# Changes to a Nanobody Facing a Bacterial Acylphosphatase

The target is an acylphosphatase from Bacteria; the sequence may be one domain of it.

Target sequence: MKKCVHLHIQGLVQGVGFRYFVNKSARQHYLGGWVKNLPDGRVEVMAEGEELELQEFVSAMRKGSRFSTVQNVEVEWLPATNKFNHFQIID

Starting nanobody, numbered sequentially along the chain: QVQLVESGGALVQPGGSLRLSCAASGFTVSGRLVRWYRQAPGKEREWVAGMSRSGRYISYEDSVKGRFTISRDDARNTVYLQMNSLKPEDTAVYYCNVLLTRDYWGQGTQVTVSS

Predicted complex (target, then binder):
Amino acid sequence: MKKCVHLHIQGLVQGVGFRYFVNKSARQHYLGGWVKNLPDGRVEVMAEGEELELQEFVSAMRKGSRFSTVQNVEVEWLPATNKFNHFQIID
Amino acid sequence: QVQLVESGGALVQPGGSLRLSCAASGFTVSGRLVRWYRQAPGKEREWVAGMSRSGRYISYEDSVKGRFTISRDDARNTVYLQMNSLKPEDTAVYYCNVLLTRDYWGQGTQVTVSS
């Protein structure tokens, strides 16, 4: 089933290559959407794809990358929009 | 060559059980999203069950929850669908599916539930 997730990720997640990690993980799970840094130090993600791939993706976000520290991931599940062709980093 | 071959479909009475197998070749089922679909005559193919690439996340269509179980044997590179408490409404061709860069499908196996 296709779904969408909207994530807010808190911790040591900016300036450490985290958006690249998110982008690589999203592409490995065949997801469309985007990732961006927020002015408050969080990272925001919108990801769309197969629900079971999204669940694996969210698990990967909670674990984080080698150089990051993820302290919290707020997760909102949404209906699929079918508006995303690829995954990209945005500023 | 990616190939999926389903087997185990049969004619059974209502309340009976079957185990479907999906043998994979050309890739390993571990690390891949695997799913079962079914198609009754004159109807669209519908999703039945799925297992995430790690095997950690499993989901079922509401009408089969508690009756069907998806599982995976990585050593045999095979996916299973255990079907219990079968009903006439479960009559369909059952298809195995894997998501790689695209969807790959098996040829299907016929399940018929009839008294």
């Amino acid at each position: 089933m296709k779904k969408c997730v909207h994530l807010h990720i808190q911790g040591l997640v900016q300036g450490v290559g985290f958006r690249y990690f998110v982008n690589k993980s999203a592409r490995q799970h065949y997801l469309g959407g985007w990732v961006k840094n927020l002015p408050d130090g969080r990272v925001e993600v919108m990801a769309e794809g197969e629900e079971l791939e999204l669940q694996e993706f969210v698990s990967a976000m909670r674990k984080g990358s080698r150089f990051s520290t993820v302290q919290n991931v707020e997760v909102e599940w949404l209906p699929a929009t079918n508006k995303f062709n690829h995954f990209q980093i945005i500023d | 060559q990616v190939q999926l071959v389903e087997s185990g479909g049969a004619l059974v009475q209502p309340g009976g059980s079957l185990r479907l197998s999906c043998a994979a070749s050309g890739f390993t089922v571990s690390g891949r999203l695997v799913r079962w679909y079914r198609q009754a005559p004159g109807k669209e193919r519908e999703w039945v069950a799925g297992m995430s690439r790690s095997g950690r996340y499993i989901s079922y269509e509401d009408s089969v929850k508690g009756r069907f179980t998806i599982s995976r044997d990585d050593a045999r590179n095979t996916v299973y669908l255990q079907m219990n408490s079968l009903k006439p409404e479960d009559t369909a061709v059952y298809y195995c599916n894997v998501l790689l860069t695209r969807d790959y499908w098996g040829q299907g196996t016929q399940v018929t539930v009839s008294s």

The structures and binding effects described here are computed, not measured, and should not be taken as experimental findings.

1. The first mutant carried p.Met51Ile in CDR2 and p.Leu100Met in CDR3. The pair was predicted to boost binding, and the mutant became the current lead. Binder residue 51 made only marginal contact with target Leu52, before and after. At position 100, the starting leucine's backbone had hydrogen-bonded to target Tyr30; Met100 kept only a slight contact there. The visible contacts therefore do not explain the gain, and the two changes cannot be separated.

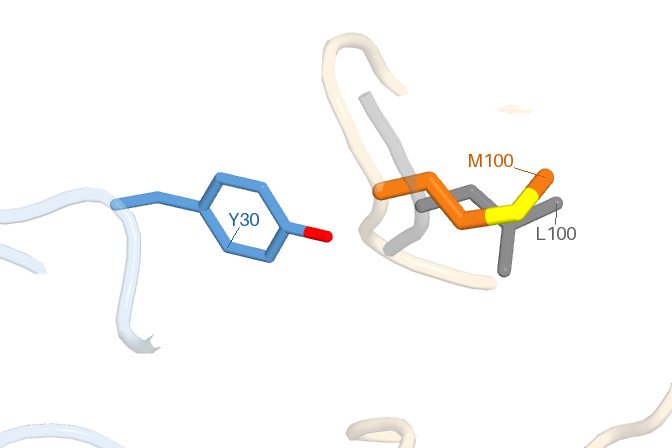
p.Leu100Met near target Tyr30, with the old side chain in gray, the new one in orange and the target residue in blue. Only one of the repeated predictions is pictured each time, with dashes for its possible hydrogen bonds; a bond that most other predictions lack is treated as absent in the text.

2. The next mutant replaced a small polar side chain in CDR2 with none at all: p.Ser52Gly. It was computed to be strongly unfavorable, so the current lead stayed in place. Ser52 had packed against target Leu52 and Glu56 and hydrogen-bonded to Glu56. Gly52 only grazed both residues. Glycine has no side chain with which to make such contacts, which probably accounts for much of the predicted loss.

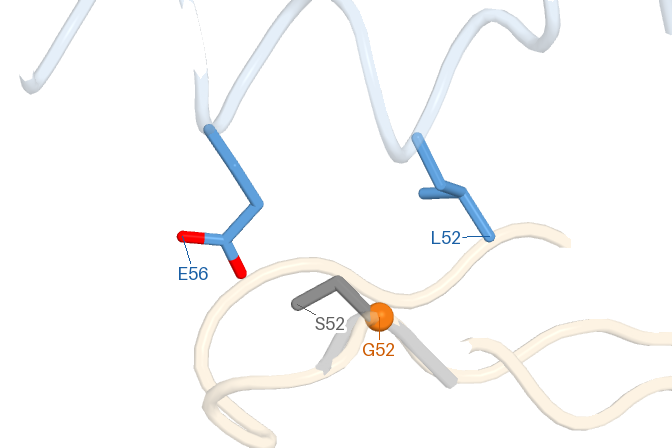
p.Ser52Gly beside target Leu52 and Glu56.

3. In CDR1, p.Arg35Lys exchanged one positively charged side chain for another. Binding was predicted to stay about the same, and the change was not carried forward. Arg35 had formed a salt bridge with target Glu50, and Lys35 formed one too. The likely reason for the near-neutral result is that both side chains offer the positive charge that this acidic residue can pair with.

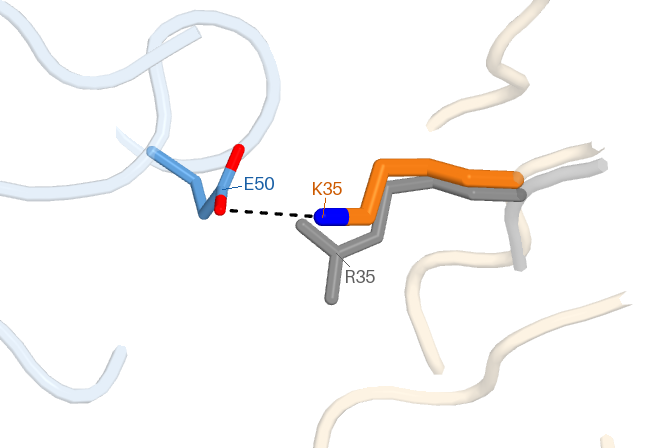
p.Arg35Lys facing target Glu50.

4. This mutant combined p.Ile58Leu in CDR2 with p.Leu99His in CDR3. Together the changes were computed to be nearly neutral, and the current lead was retained. Residue 58 touched target Leu52 only lightly in either form. Leu99 had packed on target Tyr30 and Glu50, whereas His99 packed on Glu50 and Glu53. One contact was thus exchanged for another, which may be why the pair made little predicted difference.

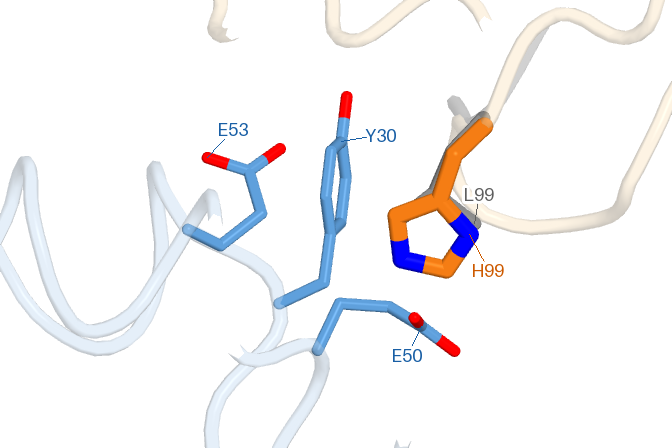
p.Leu99His near target Tyr30, Glu50 and Glu53.

5. A single change in CDR3, p.Met100Gly, removed the side chain at position 100. It was predicted to boost binding, and this mutant became the new current lead. Met100 had scarcely met target Tyr30, and Gly100 did no more. Elsewhere, binder Leu99 gained packing on target Glu53, while binder Ser52 lost its packing on target Leu52. The side chain given up was doing little visible work, but these mixed shifts do not fully explain the improvement.

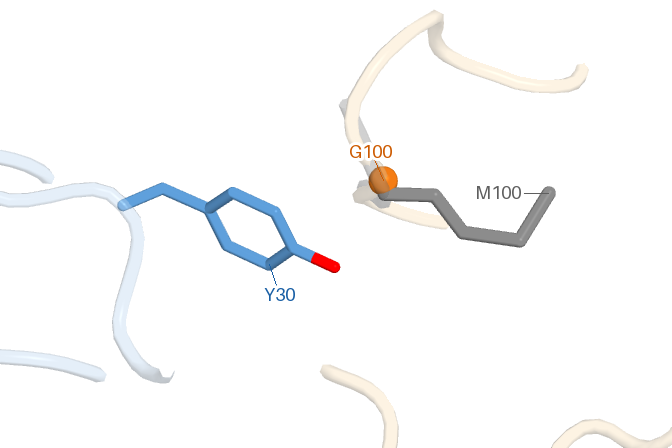
p.Met100Gly beside target Tyr30.

6. Two hydrophobic positions were altered together: p.Leu33Arg in CDR1 and p.Leu99Phe in CDR3. The mutant was predicted to diminish binding severely, and it was set aside. In the current lead, Leu33 packed on target Glu50, Leu52 and Glu53, and Leu99 on Tyr30 and Glu53. The model could not place either new side chain reliably, so no replacement contacts can be described. Nor can the loss be assigned to one change rather than the other.

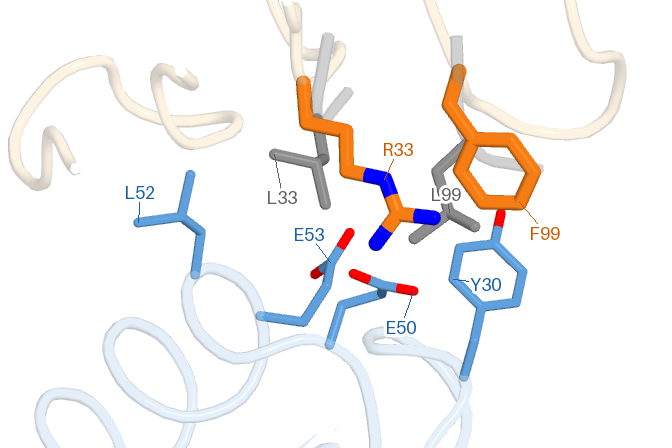
p.Leu33Arg and p.Leu99Phe around target Tyr30, Glu50, Leu52 and Glu53.

7. Position 52 in CDR2 was tested again, this time with a large aromatic side chain, p.Ser52Phe. The change was computed to be strongly unfavorable, leaving the current lead as it was. Ser52 had packed on target Glu56 and hydrogen-bonded to it. Phenylalanine cannot form that side-chain hydrogen bond and is much bulkier, either of which may have contributed. The predicted placement of Phe52 was too uncertain to say more.

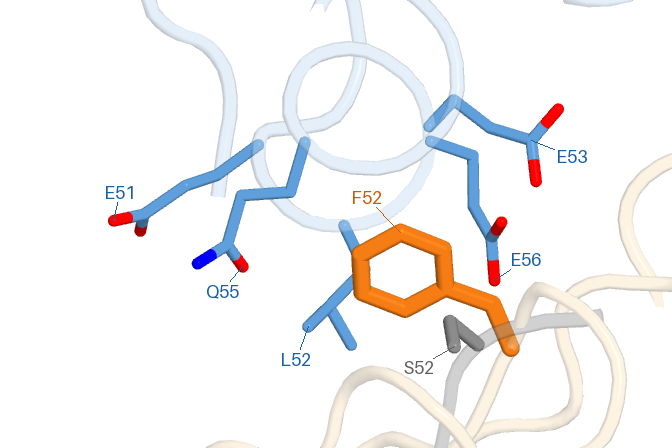
p.Ser52Phe, laid onto the earlier design's pose, near target Glu51, Leu52, Glu53, Gln55 and Glu56.

8. Two neighboring CDR2 residues changed in the next mutant, p.Ser54Asn and p.Gly55Arg. Binding was predicted to fall sharply, and neither change was kept. Ser54 had made hydrogen bonds to target Glu56 through both its backbone and its side chain; Asn54 retained a hydrogen bond, but the backbone one was gone. Gly55 had lightly touched Glu56, while Arg55 found no lasting partner on the target. The lost backbone bond may have mattered, though the pair does not show which change did the harm.

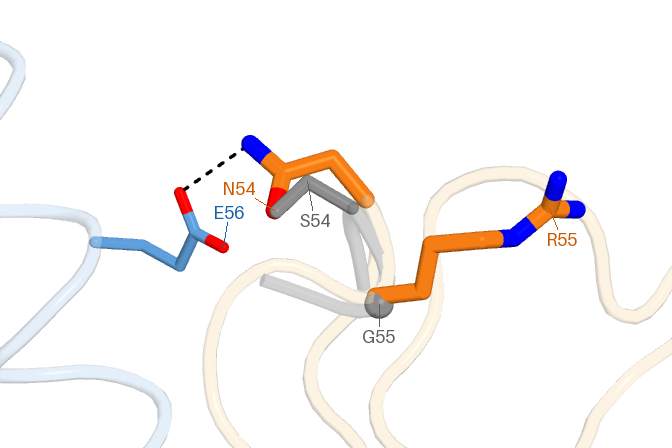
p.Ser54Asn and p.Gly55Arg close to target Glu56.

9. In CDR3, p.Gly100Leu was joined by p.Thr101Arg. The combination was computed to be unfavorable, so Gly100 and Thr101 remained in the current lead. Leu100 regained a backbone hydrogen bond to target Tyr30 that Gly100 lacked. Arg101, like Thr101, met Tyr30 only in passing. Meanwhile, binder Leu99 lost its packing on target Glu53. The regained hydrogen bond evidently did not offset the pair's other predicted effects, whose source remains unresolved.

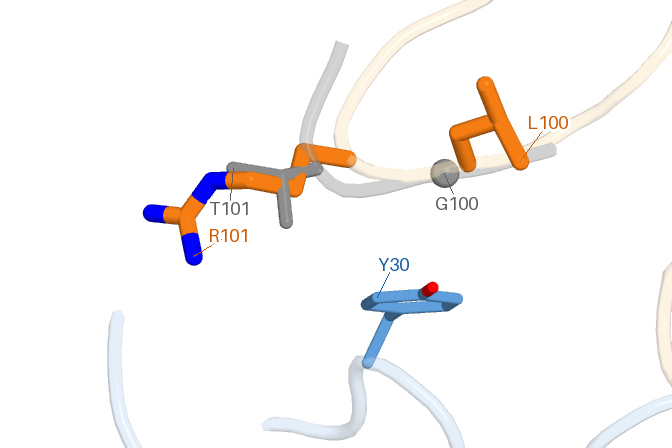
p.Gly100Leu and p.Thr101Arg near target Tyr30.

10. The next mutant brought p.Arg56Asn and p.Tyr57Leu into CDR2. It was predicted to diminish binding greatly, and the current lead went unchanged. Arg56 had hydrogen-bonded to target Ser59, but Asn56 held no stable contact. Leu57 still packed on target Gln55 and Glu56, as Tyr57 had, though without an aromatic ring. Binder Ser54 also lost its backbone hydrogen bond to Glu56. The lost polar contacts offer a plausible reason, but the two changes were not tested apart.

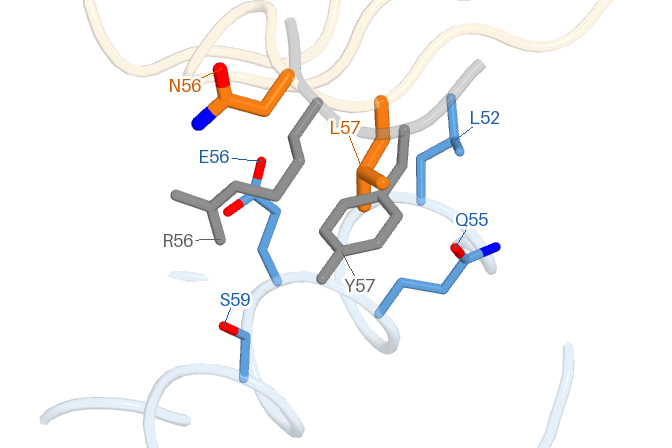
p.Arg56Asn and p.Tyr57Leu around target Leu52, Gln55, Glu56 and Ser59.

11. Here p.Tyr57Arg alone placed a positive charge at position 57 in CDR2. The change was computed to be strongly unfavorable and was not adopted. Tyr57 had packed on target Gln55 and Glu56, but the model gave no dependable position for Arg57. An acidic neighbor might seem to invite arginine; even so, charge apparently could not replace the aromatic packing here.

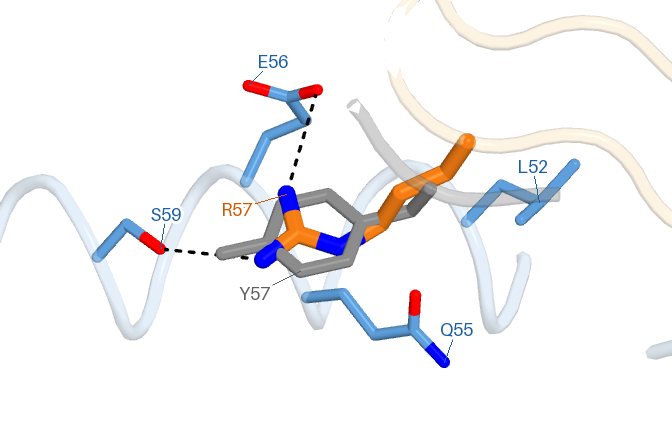
p.Tyr57Arg near target Leu52, Gln55, Glu56 and Ser59.

12. Two more CDR2 positions were changed in p.Arg53Tyr and p.Ser59Lys. Together they were predicted to diminish binding, and the current lead was kept. Arg53 had bridged to target Glu53, hydrogen-bonded to the backbone of Gln28, and packed on His29 and Glu56. Tyr53 preserved only the packing. Lys59 gained a salt bridge with target Glu51, where Ser59 had only brushed Leu52. That new charge pair did not make up for the mutant's overall predicted loss, to which the missing Arg53 interactions may have contributed.

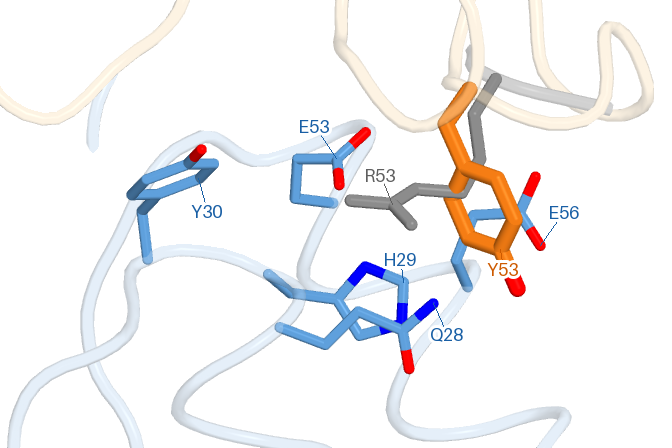
p.Arg53Tyr beside target Gln28, His29, Tyr30, Glu53 and Glu56.

13. This mutant paired p.Tyr57Phe in CDR2 with p.Leu99Tyr in CDR3. The pair was computed to be favorable, and it supplied the new current lead. Phe57 kept the packing of Tyr57 on target Gln55 and Glu56 and added Ser59. Tyr99 packed on target Tyr30, Glu50 and Glu53, adding Glu50 to the contacts of Leu99. Binder Ser52 also regained packing on target Leu52. Broader aromatic packing is a reasonable explanation, although the gain cannot be divided between the two changes.

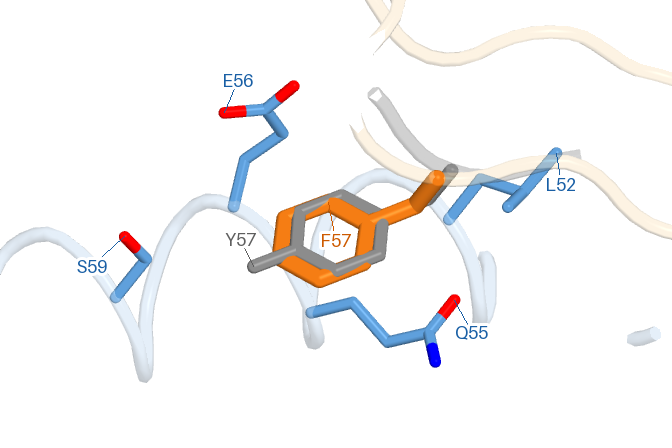
p.Tyr57Phe near target Leu52, Gln55, Glu56 and Ser59.

14. Adjacent CDR2 residues were replaced in p.Arg53Gln and p.Ser54Asn. The mutant was predicted to weaken binding markedly, and the current lead stood. Gln53 packed only on target Glu56, losing the salt bridge to Glu53, the hydrogen bond to the Gln28 backbone and the packing on His29. Asn54 merely skimmed Glu56, without either of Ser54's hydrogen bonds. Binder Ser59 gained packing on target Leu52 as binder Ser52 lost it. The loss of charge and hydrogen bonding fits the result, but the shares of the two changes are unknown.

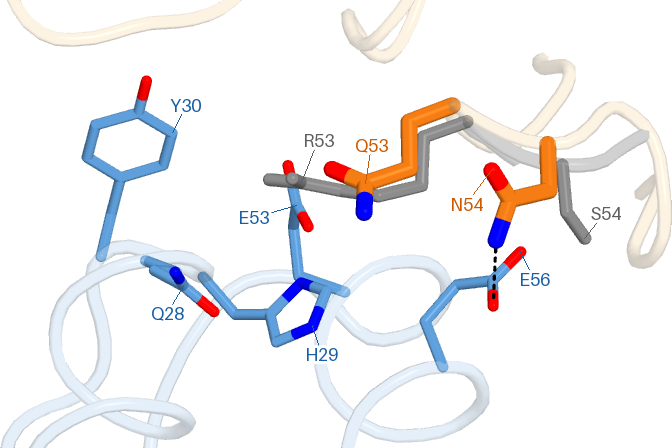
p.Arg53Gln and p.Ser54Asn around target Gln28, His29, Tyr30, Glu53 and Glu56.

15. A conservative CDR3 change, p.Thr101Ser, removed one methyl group. It was computed to be essentially neutral, and the current lead retained Thr101. Both residues made only faint contact with target Tyr30. With so small a difference in size and the hydroxyl group preserved, little change would be expected.

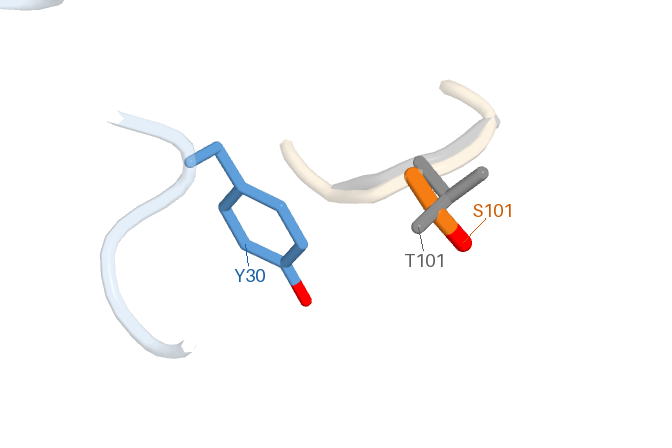
p.Thr101Ser near target Tyr30.

16. The next mutant joined p.Ser59Val in CDR2 to p.Tyr99Trp in CDR3. Their combination was predicted to diminish binding, so neither was carried forward. Val59 packed on target Leu52, which Ser59 had only touched, and Trp99 still packed on Tyr30, Glu50 and Glu53. Binder Thr101 even gained a hydrogen bond to Tyr30. Against this, binder Leu33 lost its packing on target Glu53. The contacts are mostly preserved or improved and do not clearly explain the loss.

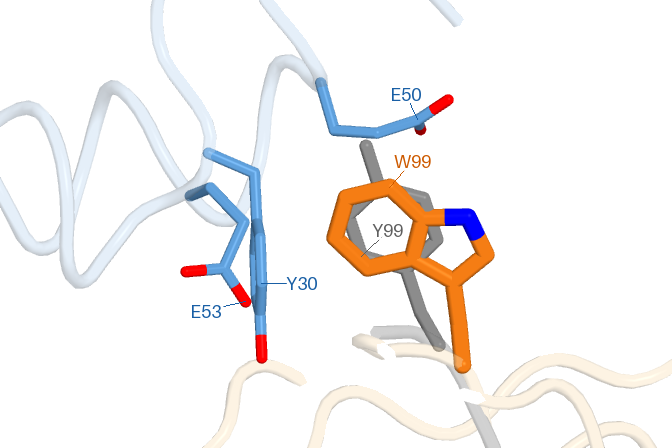
p.Tyr99Trp facing target Tyr30, Glu50 and Glu53.

17. Position 53 in CDR2 was examined on its own with p.Arg53Ile. The change was computed to be unfavorable, and Arg53 stayed in the current lead. Ile53 still packed on target His29 and Glu56, but it had neither the salt bridge to Glu53 nor the hydrogen bond to the Gln28 backbone. Binder Ser52 also lost packing on target Leu52. An uncharged, nonpolar side chain cannot supply the missing polar interactions, a likely source of the decline.

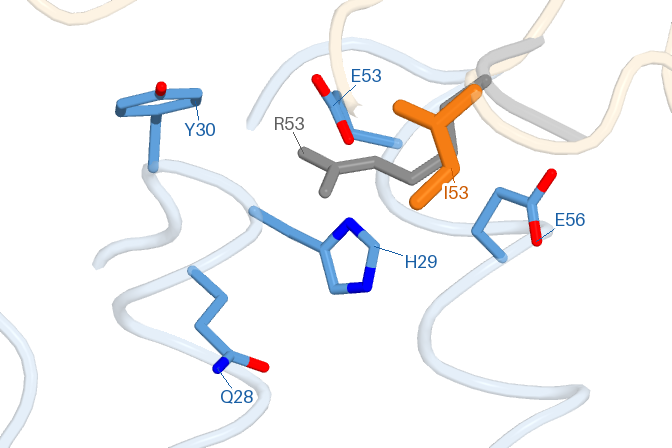
p.Arg53Ile near target Gln28, His29, Tyr30, Glu53 and Glu56.

18. This mutant contained p.Gly55Asn in CDR2 and p.Tyr99Arg in CDR3. The two together were predicted to diminish binding, and the current lead was left intact. Asn55 touched target Glu56 as lightly as Gly55 had. Arg99 packed on target Tyr30 and Glu50 but no longer on Glu53. Losing the aromatic side chain may have contributed, though the paired design leaves this open.

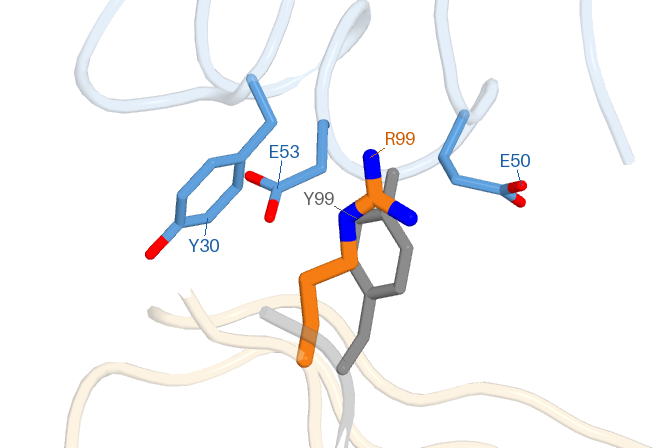
p.Tyr99Arg beside target Tyr30, Glu50 and Glu53.

19. The last mutant introduced a negative charge in CDR3 with p.Tyr99Asp. It was computed to be strongly unfavorable, and the current lead was retained. Tyr99 had packed on target Tyr30, Glu50 and Glu53; Asp99 kept no stable contact with the target. Binder Arg56 also lost a salt bridge with target Glu56. Repulsion between aspartate and the nearby glutamates, along with the lost aromatic packing, is a probable cause.

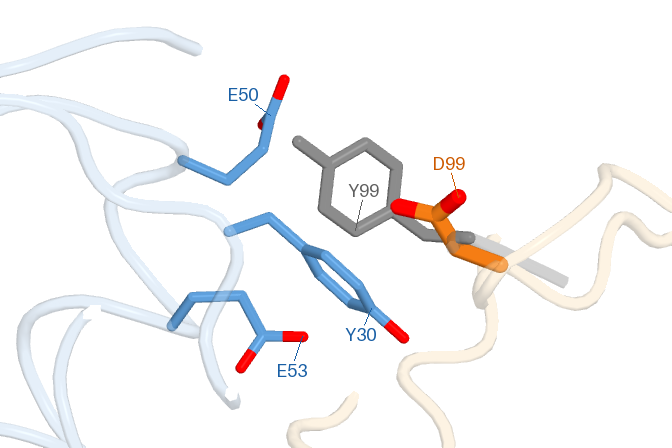
p.Tyr99Asp near target Tyr30, Glu50 and Glu53.

The overall best was therefore the mutant from the thirteenth trial. It differs from the starting nanobody by p.Met51Ile, p.Tyr57Phe, p.Leu99Tyr and p.Leu100Gly, and its binding is predicted to be far better than the start's, with a confidently modelled interface.

Final nanobody: QVQLVESGGALVQPGGSLRLSCAASGFTVSGRLVRWYRQAPGKEREWVAGISRSGRFISYEDSVKGRFTISRDDARNTVYLQMNSLKPEDTAVYYCNVYGTRDYWGQGTQVTVSS

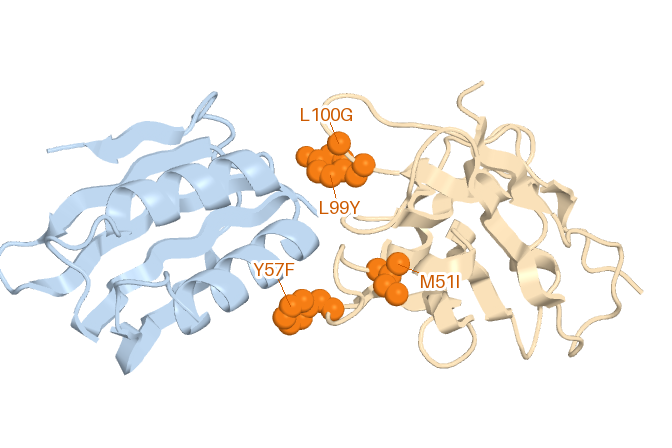
The whole final complex, with the target in pale blue, the nanobody in pale orange, and the side chains that differ from the start as orange spheres.

**What this target wants from a binder**

The predictions favor a binder that answers the target's acidic surface with well-placed positive charge, small hydrogen-bonding residues and aromatic packing. Position 35 needs a positive side chain to pair with target Glu50; arginine and lysine were computed to serve about equally well. Position 53 favors arginine, which reaches target Glu53 and the Gln28 backbone. Isoleucine alone was predicted to be worse, and tyrosine and glutamine also fared worse in paired mutants.

Position 52 favors serine: both glycine and phenylalanine were strongly unfavorable in the predictions. Serine at 54 is also favored for its hydrogen bonds to target Glu56, though asparagine was tested there only alongside other changes. Arg56 can engage target Glu56 and Ser59, but its replacement was likewise never isolated.

Position 57 favors an aromatic side chain. Phenylalanine belongs to the best design, arginine alone was strongly unfavorable, and leucine failed to hold up in a pair. At position 99, tyrosine is the favored choice, lying against target Tyr30, Glu50 and Glu53. Aspartate there should be avoided; tryptophan and arginine look less suitable, with doubt because each came with a second change. Leu33 offers hydrophobic packing on target Leu52 and its acidic neighbors, and its only replacement, arginine, was part of a poor pair.

Glycine is favored at position 100, although the contacts do not show why. Position 101 tolerated serine in place of threonine. More generally, the predictions caution against adding negative charge beside the glutamates, and equally against assuming that any added positive charge will help: arginine at position 57 was no substitute for an aromatic ring.